# Mutating a nanobody against the putative adenylyltransferase/sulfurtransferase MoeZ

A helix-borne tryptophan is the landmark of this site on MoeZ, a putative adenylyltransferase/sulfurtransferase from Pseudomonadota. The sequence used may be just one domain of the protein. Every structure, gain, loss and unchanged result described here is a computational estimate.

Target sequence: MKTFDDMIAECLEQGVQELMPWDLSEWLEEATRKSPILLDIREPYEYQQFHLENSINVPRGILESACEYGYEETVPEMACSRERDIVLICRSGKRSVLAAYTLHQMGFHNTISLKTGVKGWNDFDQPMINNESAEVDLDEVDAILTEKPTPAQLGVKI

Starting nanobody: QVQLQESGGGLVQPGGSLRLSCAASGSISSINAWGWYRQTPGNQRELVATITSSGKANYADSLKGRFTISRENAENTVYLQMNSLKPEDTAIYYCKYYQVRGYDSLESYWGQGTQVTVSS

Computed backbone of the complex, before any changes:
């Protein structure tokens, strides 16, 4: 039986690349380096609250078909971008490792997972915007991203 | 746990220089970064500079040229050299330390703050 963490470890062993929030911030500021595609795989309600400027939202559940021609959910910018650098973004950098592996198998040769996700981006004090393109307050983002699982969600008997 | 100790603040005349330092102790990760922030009364903290574990420094656009961030890895210490100080640089200066623990744990720690006052 493989756990979520076991699946992540296997993807990393297979060569999935990661970068830190400070590496991405530096990349986005380099005038002579082509910017990566920022692909946010979170659910739409998560994306709508806050996301990196210039990012595209393709929820994980439709990722494969969204990245190929021939479907109603096809995102043409993704379907034609197998040679582009693609930074995959989720909440904490776990889901994006699996998604980077998936896209690599589909011929996206330069997929990279953002380690620590939007949580780490916010903790590194990097800006994000909402759906009205207004910068969001970093402390409000931190409050939203703080997990509070119930005892049942932790598997604790009541 | 990481503990931060800031030093080097104080009163200086316009045109003077100060060097701030911040030392980290405790459980230090090799994947880390530092920042300096400042806060004037009635305003939010603003970024001054960051430096990564590879030594790459980044500065707020408005502050380029007068301030230099550096780090000493052997002593887990970050510095902010502030030159040509102006009265508008008067603020509380904070160091911030970032390190990675696991996939969902970018930890950050704030220093207690040190006052810099630029006044004739």
């Amino acid at each position: 039986m493989k756990t979520f963490d076991d699946m992540i470890a296997e993807c990393l062993e297979q060569g999935v690349q990661e970068l830190m929030p400070w590496d991405l911030s530096e990349w986005l500021e380099e005038a002579t380096r082509k910017s990566p595609i920022l692909l946010d795989i979170r659910e739409p309600y998560e994306y709508q609250q806050f996301h990196l400027e210039n990012s595209i939202n393709v929820p994980r559940g439709i990722l494969e078909s969204a990245c190929e021609y021939g479907y109603e959910e096809t995102v043409p910018e993704m379907a034609c971008s197998r040679e582009r650098d693609i930074v995959l973004i989720c909440r904490s950098g776990k889901r994006s490792v699996l998604a980077a592996y998936t896209l690599h198998q589909m011929g996206f040769h330069n997929t990279i997972s953002l380690k620590t996700g939007v949580k780490g981006w916010n903790d590194f004090d990097q800006p994000m915007i909402n759906n009205e393109s207004a910068e969001v307050d970093l402390d409000e983002v931190d409050a939203i991203l703080t997990e509070k699982p119930t005892p049942a969600q932790l598997g604790v008997k009541i | 746990q990481v503990q931060l100790q800031e030093s080097g603040g104080g009163l200086v005349q316009p045109g003077g220089s100060l060097r701030l330092s911040c030392a980290a102790s405790g459980s230090i990760s090799s994947i880390n970064a530092w920042g300096w922030y400042r806060q004037t009364p009635g305003n939010q903290r603003e970024l001054v500079a960051t430096i990564t574990s590879s030594g790459k420094a980044n500065y707020a656009d408005s502050l380029k040229g007068r301030f230099t961030i550096s780090r000493e890895n052997a002593e887990n210490t970050v510095y902010l050299q502030m030159n040509s100080l102006k009265p508008e640089d008067t603020a509380i200066y904070y160091c911030k330390y970032y390190q990675v623990r696991g996939y969902d744990s970018l930890e950050s720690y704030w220093g207690q703050g040190t006052q810099v006052t630029v006044s004739s």

Numbering is sequential along each chain, without an antibody scheme. Mutated positions always belong to the nanobody, and each step modifies the current lead, initially the starting design.

## Step 1: Y to R at position 98, V to I at position 100, L to I at position 106

In the nanobody's CDR3, Y98 touches target D123 and F124 and hydrogen-bonds to D125, V100 meets target M20, and L106 lies against target W22, T116, G120, D123 and F124. The variant scores below the starting design. It has no reliable pose, so the loss cannot be traced to any one mutation.

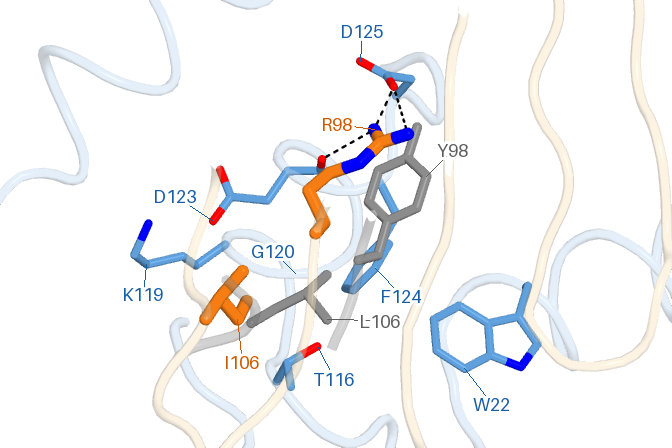
L to I at position 106 and Y to R at position 98 near target W22, F124 and D125, with old side chains gray, new ones orange and target residues blue. The close-ups each come from a single predicted structure, whose polar contacts are dashed; the text counts only contacts that most of the models share.

## Step 2: Y to T at position 103, L to R at position 106

Nanobody Y103, in CDR3, spans target I8, L12, E18, K94 and K115, while L106 sits by target W22 and F124. Replacing both is predicted to be deleterious. The placement becomes uncertain, plausibly because a broad ring is lost and a charge enters a largely nonpolar contact.

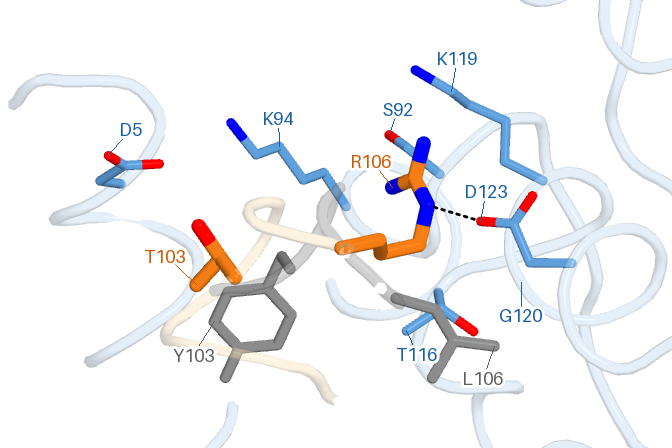
L to R at position 106 and Y to T at position 103 near target K94, T116 and D123.

## Step 3: N to F at position 32, T to L at position 52

Nanobody N32 in CDR1 grazes target W22, and T52 in CDR2 rests against it. Predicted affinity falls sharply. No dependable pose emerges, and crowding of the tryptophan by larger side chains is one possible cause.

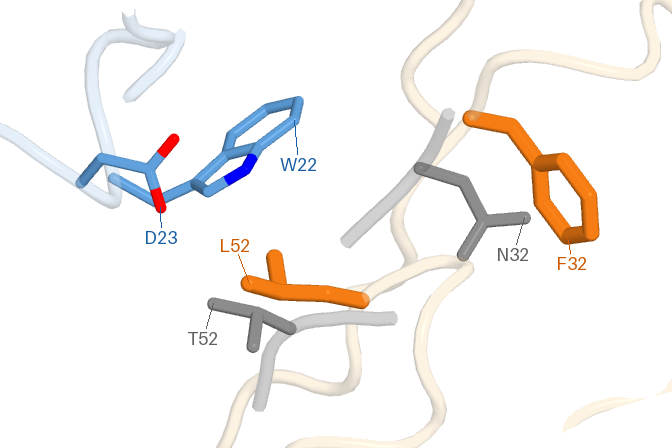
T to L at position 52 and N to F at position 32 beside target W22 and D23.

## Step 4: T to I at position 52, D to L at position 104, L to H at position 106

Nanobody T52 and L106 both contact target W22, whereas D104 in CDR3 only brushes target S92 and K94. The variant ranks far worse, so the starting design remains the current lead. Without a trustworthy pose, the mutations' effects cannot be separated.

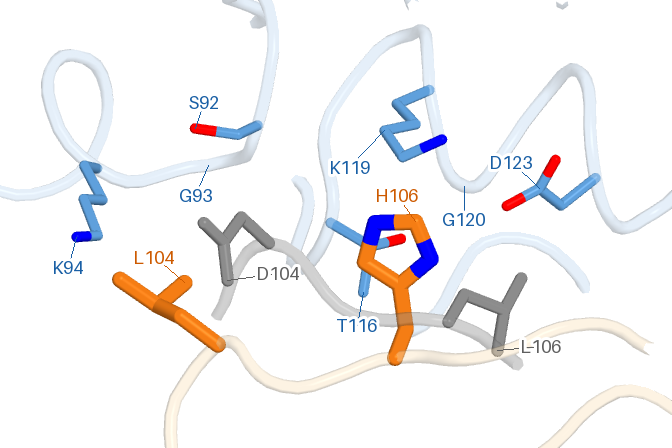
L to H at position 106 and D to L at position 104 near target S92, K94 and D123.

## Step 5: N to K at position 58, V to E at position 100

Nanobody N58, in CDR2, just reaches target E29, and V100 leans on target M20. The modelled interaction gets much stronger, and this variant becomes the current lead. K58 forms a salt bridge with target E29, and E100 forms another with target K115. Charge complementarity probably helps, although neither mutation is tested alone.

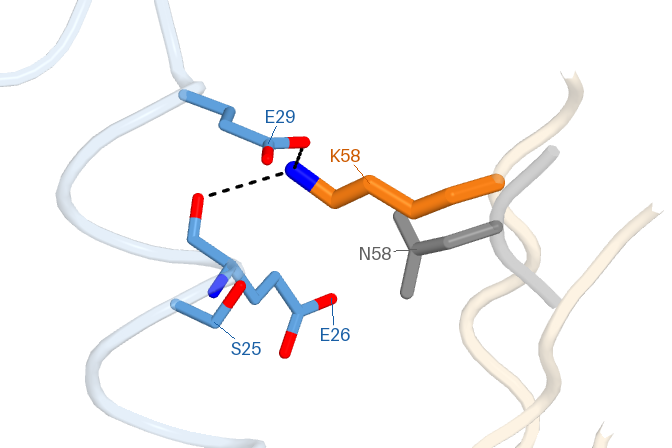
N to K at position 58 beside target S25, E26 and E29.

## Step 6: Y to F at position 103, S to G at position 105

Nanobody Y103 now hydrogen-bonds to target E18 while touching I8, K94 and K115, and S105 skims target T116 and K119. The pair scores below the current lead. F103 shifts to target D5, I8, A9 and L12, and nanobody D104 loses its contacts with target S92 and K94. The tyrosine hydroxyl may hold the ring in place, though glycine could also loosen the loop.

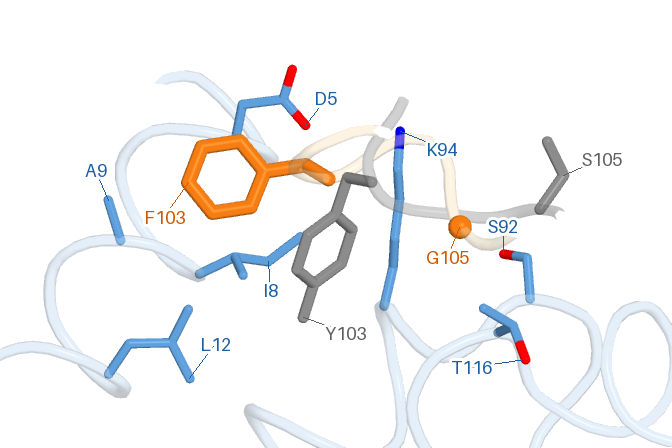
Y to F at position 103 and S to G at position 105 near target I8, L12, K94 and T116.

## Step 7: L to I at position 106

Nanobody L106 contacts target W22, T116, G120, D123 and F124. On its own, this mutation is predicted to be beneficial, and it is carried forward. I106 gives up target F124 but adds M20 and P21, suggesting that its branching fits this nonpolar surface better. The loss in step 1 therefore probably comes from the accompanying mutations, though the background differs.

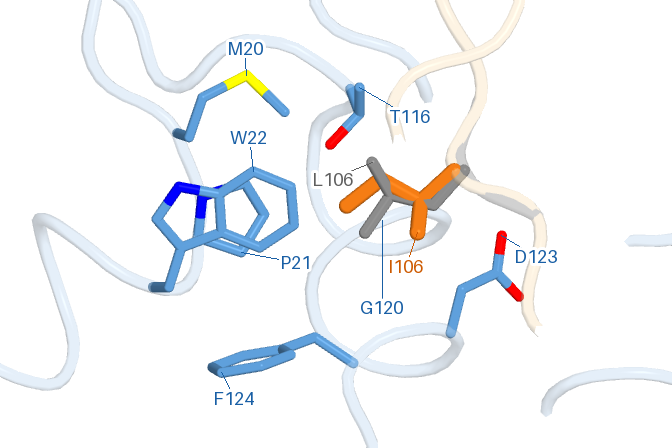
L to I at position 106 among target M20, P21, W22 and F124.

## Step 8: Y to K at position 98, E to H at position 100

Nanobody Y98 lies on target F124 and D125, hydrogen-bonding to the latter, and E100 pairs with target K115. The variant ranks far worse than the current lead. Its pose is unresolved, and losing the ring, the salt bridge or both could be responsible.

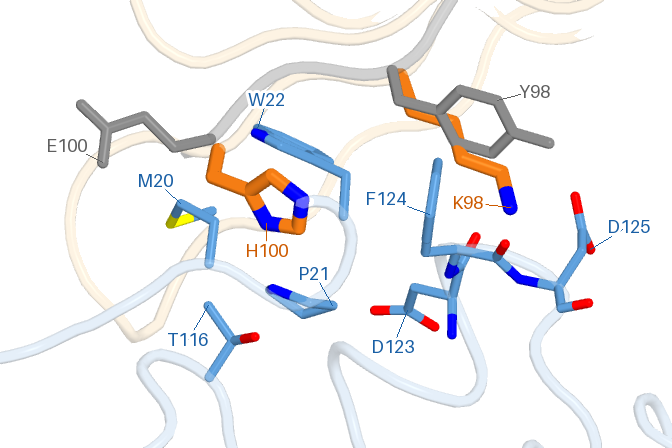
Y to K at position 98 and E to H at position 100, overlaid on the earlier design's pose near target M20, F124 and D125.

## Step 9: Y to L at position 98, Y to F at position 103

Nanobody Y98 contacts target F124 and D125, and Y103 hydrogen-bonds to target E18 and the backbone of G93. Predicted affinity falls steeply. L98 retains only target F124, while F103 again moves toward target D5, I8 and L12. The repeated shift supports a positioning role for the hydroxyl at 103, but leucine may share the blame.

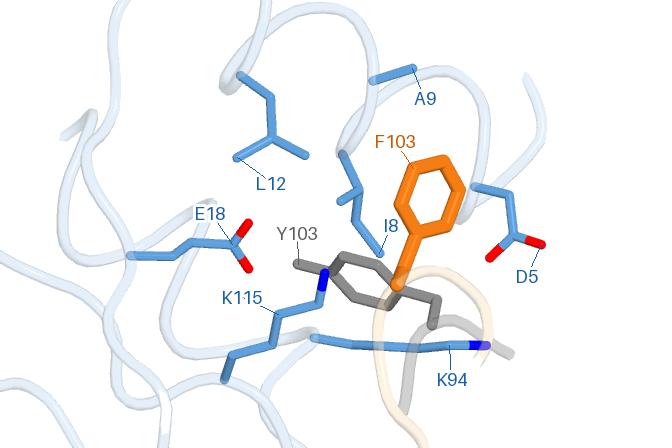
Y to F at position 103 near target D5, I8, L12 and E18.

## Step 10: W to M at position 34, T to S at position 52, Y to F at position 98

Nanobody W34 in CDR1 has no persistent target contact, T52 touches target W22, and Y98 meets target F124 and hydrogen-bonds to D125. The combination scores above the current lead and replaces it.

M34 stays out of contact, S52 keeps target W22, and F98 still lies on target F124 and D125, so the hydroxyl at 98 appears dispensable. Nanobody Y37 and T50 gain packing on target D125 and F124, respectively, and K58 trades its salt bridge for a hydrogen bond to target S25. No single mutation can be credited.

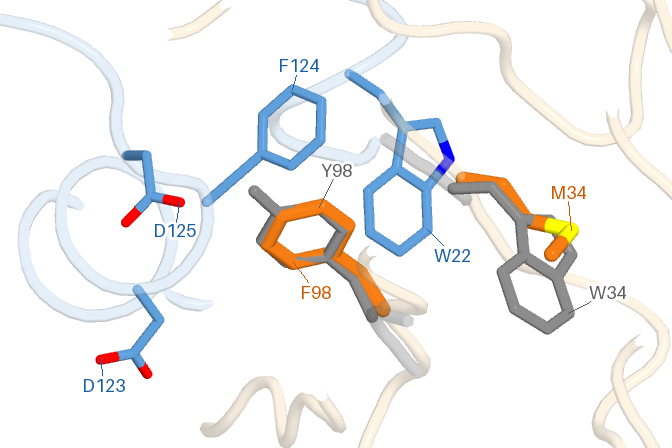
Y to F at position 98 and W to M at position 34, shown with target W22, F124 and D125.

## Step 11: N to E at position 32, I to T at position 106

Nanobody N32 is marginal to target W22, while I106 covers target M20, P21, W22, G120 and D123. The modelled interaction gets much weaker. E32 remains peripheral, and T106 keeps just target W22 and a hydrogen bond to D123. Lost nonpolar packing is the likelier cause, though the added charge may contribute.

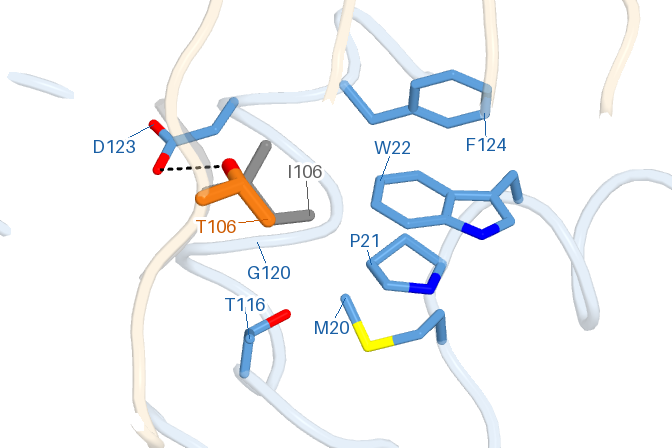
I to T at position 106 among target M20, P21, W22 and D123.

## Step 12: I to L at position 31, E to Q at position 100

Nanobody I31 in CDR1 rests on target W22, and E100 touches target M20 and pairs with K115. The mutations are predicted to be neutral together, and neither is kept. L31 makes only slight contact, while Q100 retains target M20 and hydrogen-bonds to K115. A neutral polar partner for this lysine may thus suffice.

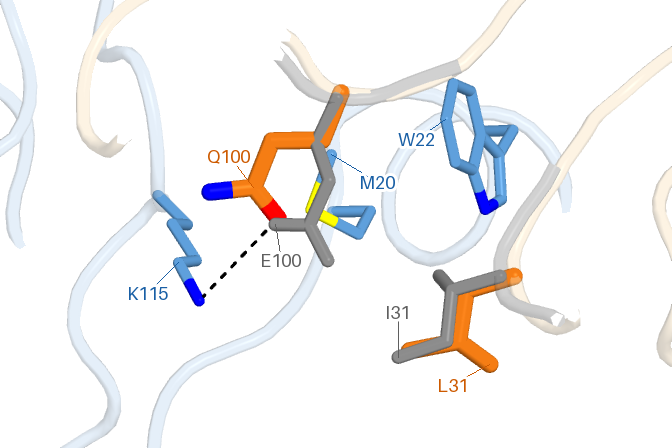
E to Q at position 100 and I to L at position 31 near target M20, W22 and K115.

## Step 13: I to G at position 31, S to T at position 105

Nanobody I31 contacts target W22, and S105 lightly touches target T116, K119 and D123. The variant ranks level with the current lead, which is retained. G31 and T105 both make only glancing contacts, suggesting that neither position contributes much.

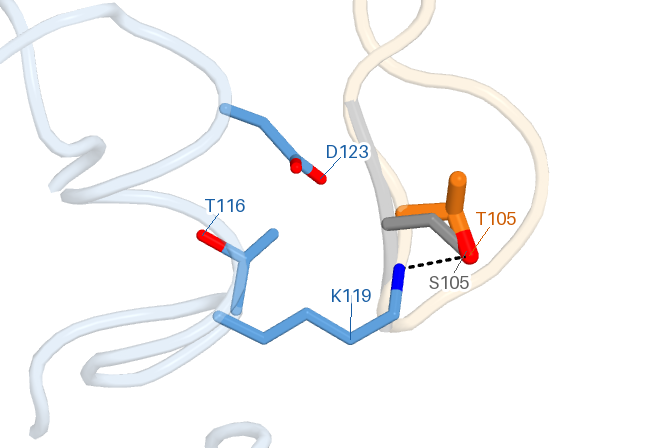
S to T at position 105 near target T116, K119 and D123.

## Step 14: K to G at position 96, Y to L at position 103

Nanobody K96 in CDR3 forms a salt bridge with target D125, and Y103 engages target E18, G93, K94 and K115. The change is predicted to be strongly deleterious. G96 makes no lasting contact, L103 reaches only target D5, and nanobody Y37 loses its hydrogen bond to target D125. Nanobody R45 picks up a salt bridge to that aspartate, apparently without compensating for the disruption at both sites.

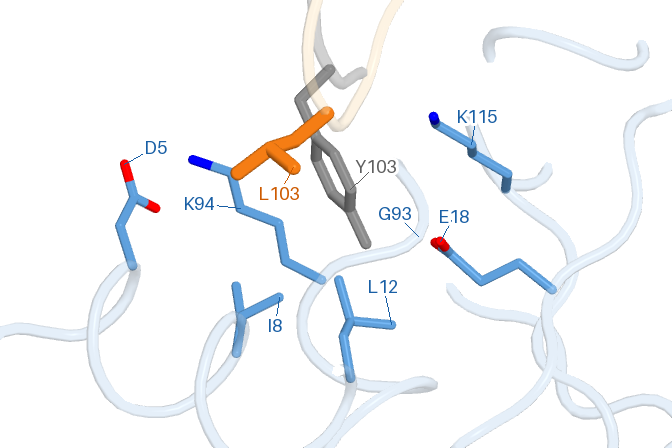
Y to L at position 103 near target D5, E18, G93 and K94.

## Step 15: F to E at position 98

Nanobody F98 lies against target F124 and D125. With this single mutation, predicted affinity falls substantially. E98 keeps only target F124, and nanobody Y37 loses its hold on target D125. The carboxylate is probably repelled by target D123 and D125, and it offers less packing surface than a ring.

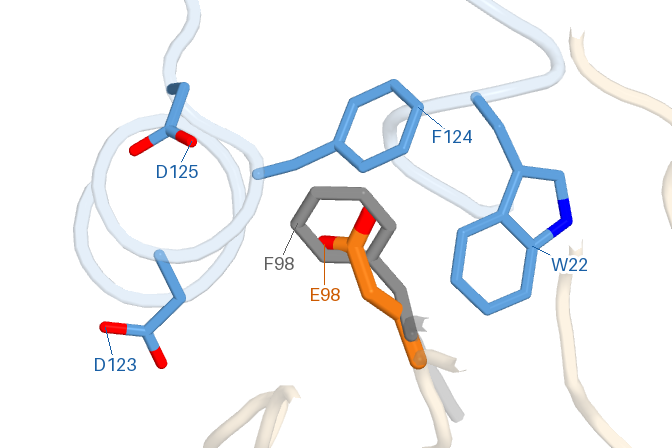
F to E at position 98 beside target D123, F124 and D125.

## Step 16: D to L at position 104

Nanobody D104 rests against target S92. The variant scores about the same as the current lead and is not adopted. L104 contacts target G93, K94 and K115, but nanobody Y103 loses its contacts with target G93 and K94, so gains and losses may cancel.

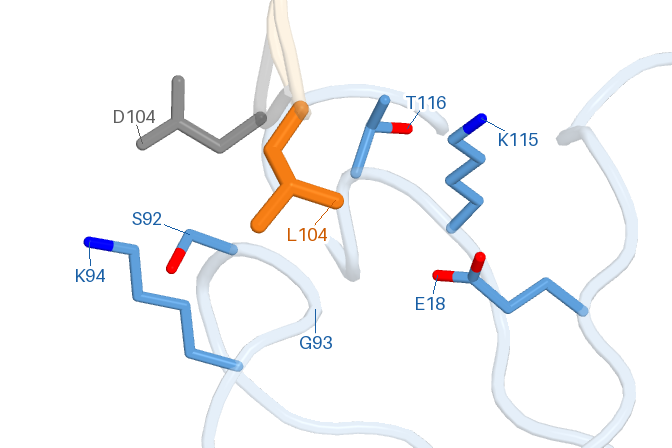
D to L at position 104 near target S92, G93, K94 and K115.

## Step 17: K to L at position 96, F to S at position 98, Q to F at position 99

Nanobody K96 pairs with target D125, F98 touches target F124 and D125, and Q99 in CDR3 grazes target W22. The variant ranks far worse. No convincing pose is found, consistent with removing both the charge and the ring that face target D125.

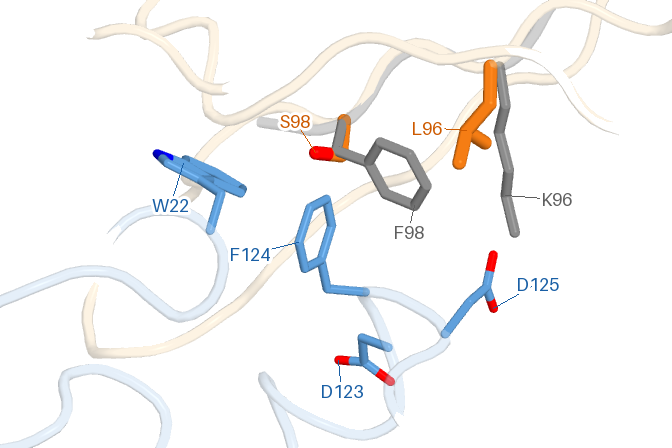
F to S at position 98 and K to L at position 96, overlaid on the earlier design's pose near target F124 and D125.

## What the predictions favor

The best design is the lead from step 10, which ranks far better than the start and has a confidently predicted interface. It carries M34, S52, K58, F98, E100 and I106.

Final nanobody: QVQLQESGGGLVQPGGSLRLSCAASGSISSINAMGWYRQTPGNQRELVATISSSGKAKYADSLKGRFTISRENAENTVYLQMNSLKPEDTAIYYCKYFQERGYDSIESYWGQGTQVTVSS

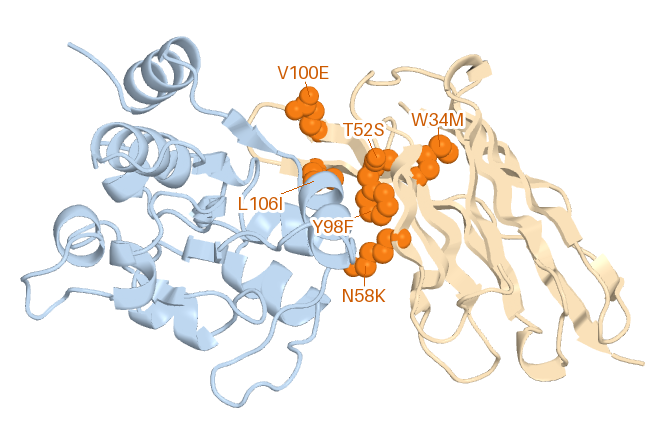
The final complex, with the target pale blue, the nanobody pale orange and side chains that differ from the start as orange spheres.

The predictions favor close nonpolar packing around target M20, P21, W22 and F124. Isoleucine suits nanobody position 106, and an uncharged aromatic ring suits 98. Small residues at 33, 50 and 52 complete this contact.

Around it, the models favor matched polar partners. Nanobody K96 and framework Y37 hold target D125, Y103 hydrogen-bonds to target E18 and G93, and E or Q at 100 meets target K115. Nanobody K58 reaches target S25, E29 and Q126. Positions 31, 104 and 105 appear tolerant of the substitutions tried.

The predictions most directly disfavor an acid at 98. With less certainty, because these mutations come in combinations, they also argue against other nonaromatic residues at 98, polar residues at 106, larger side chains at 52, and replacing K96 or Y103.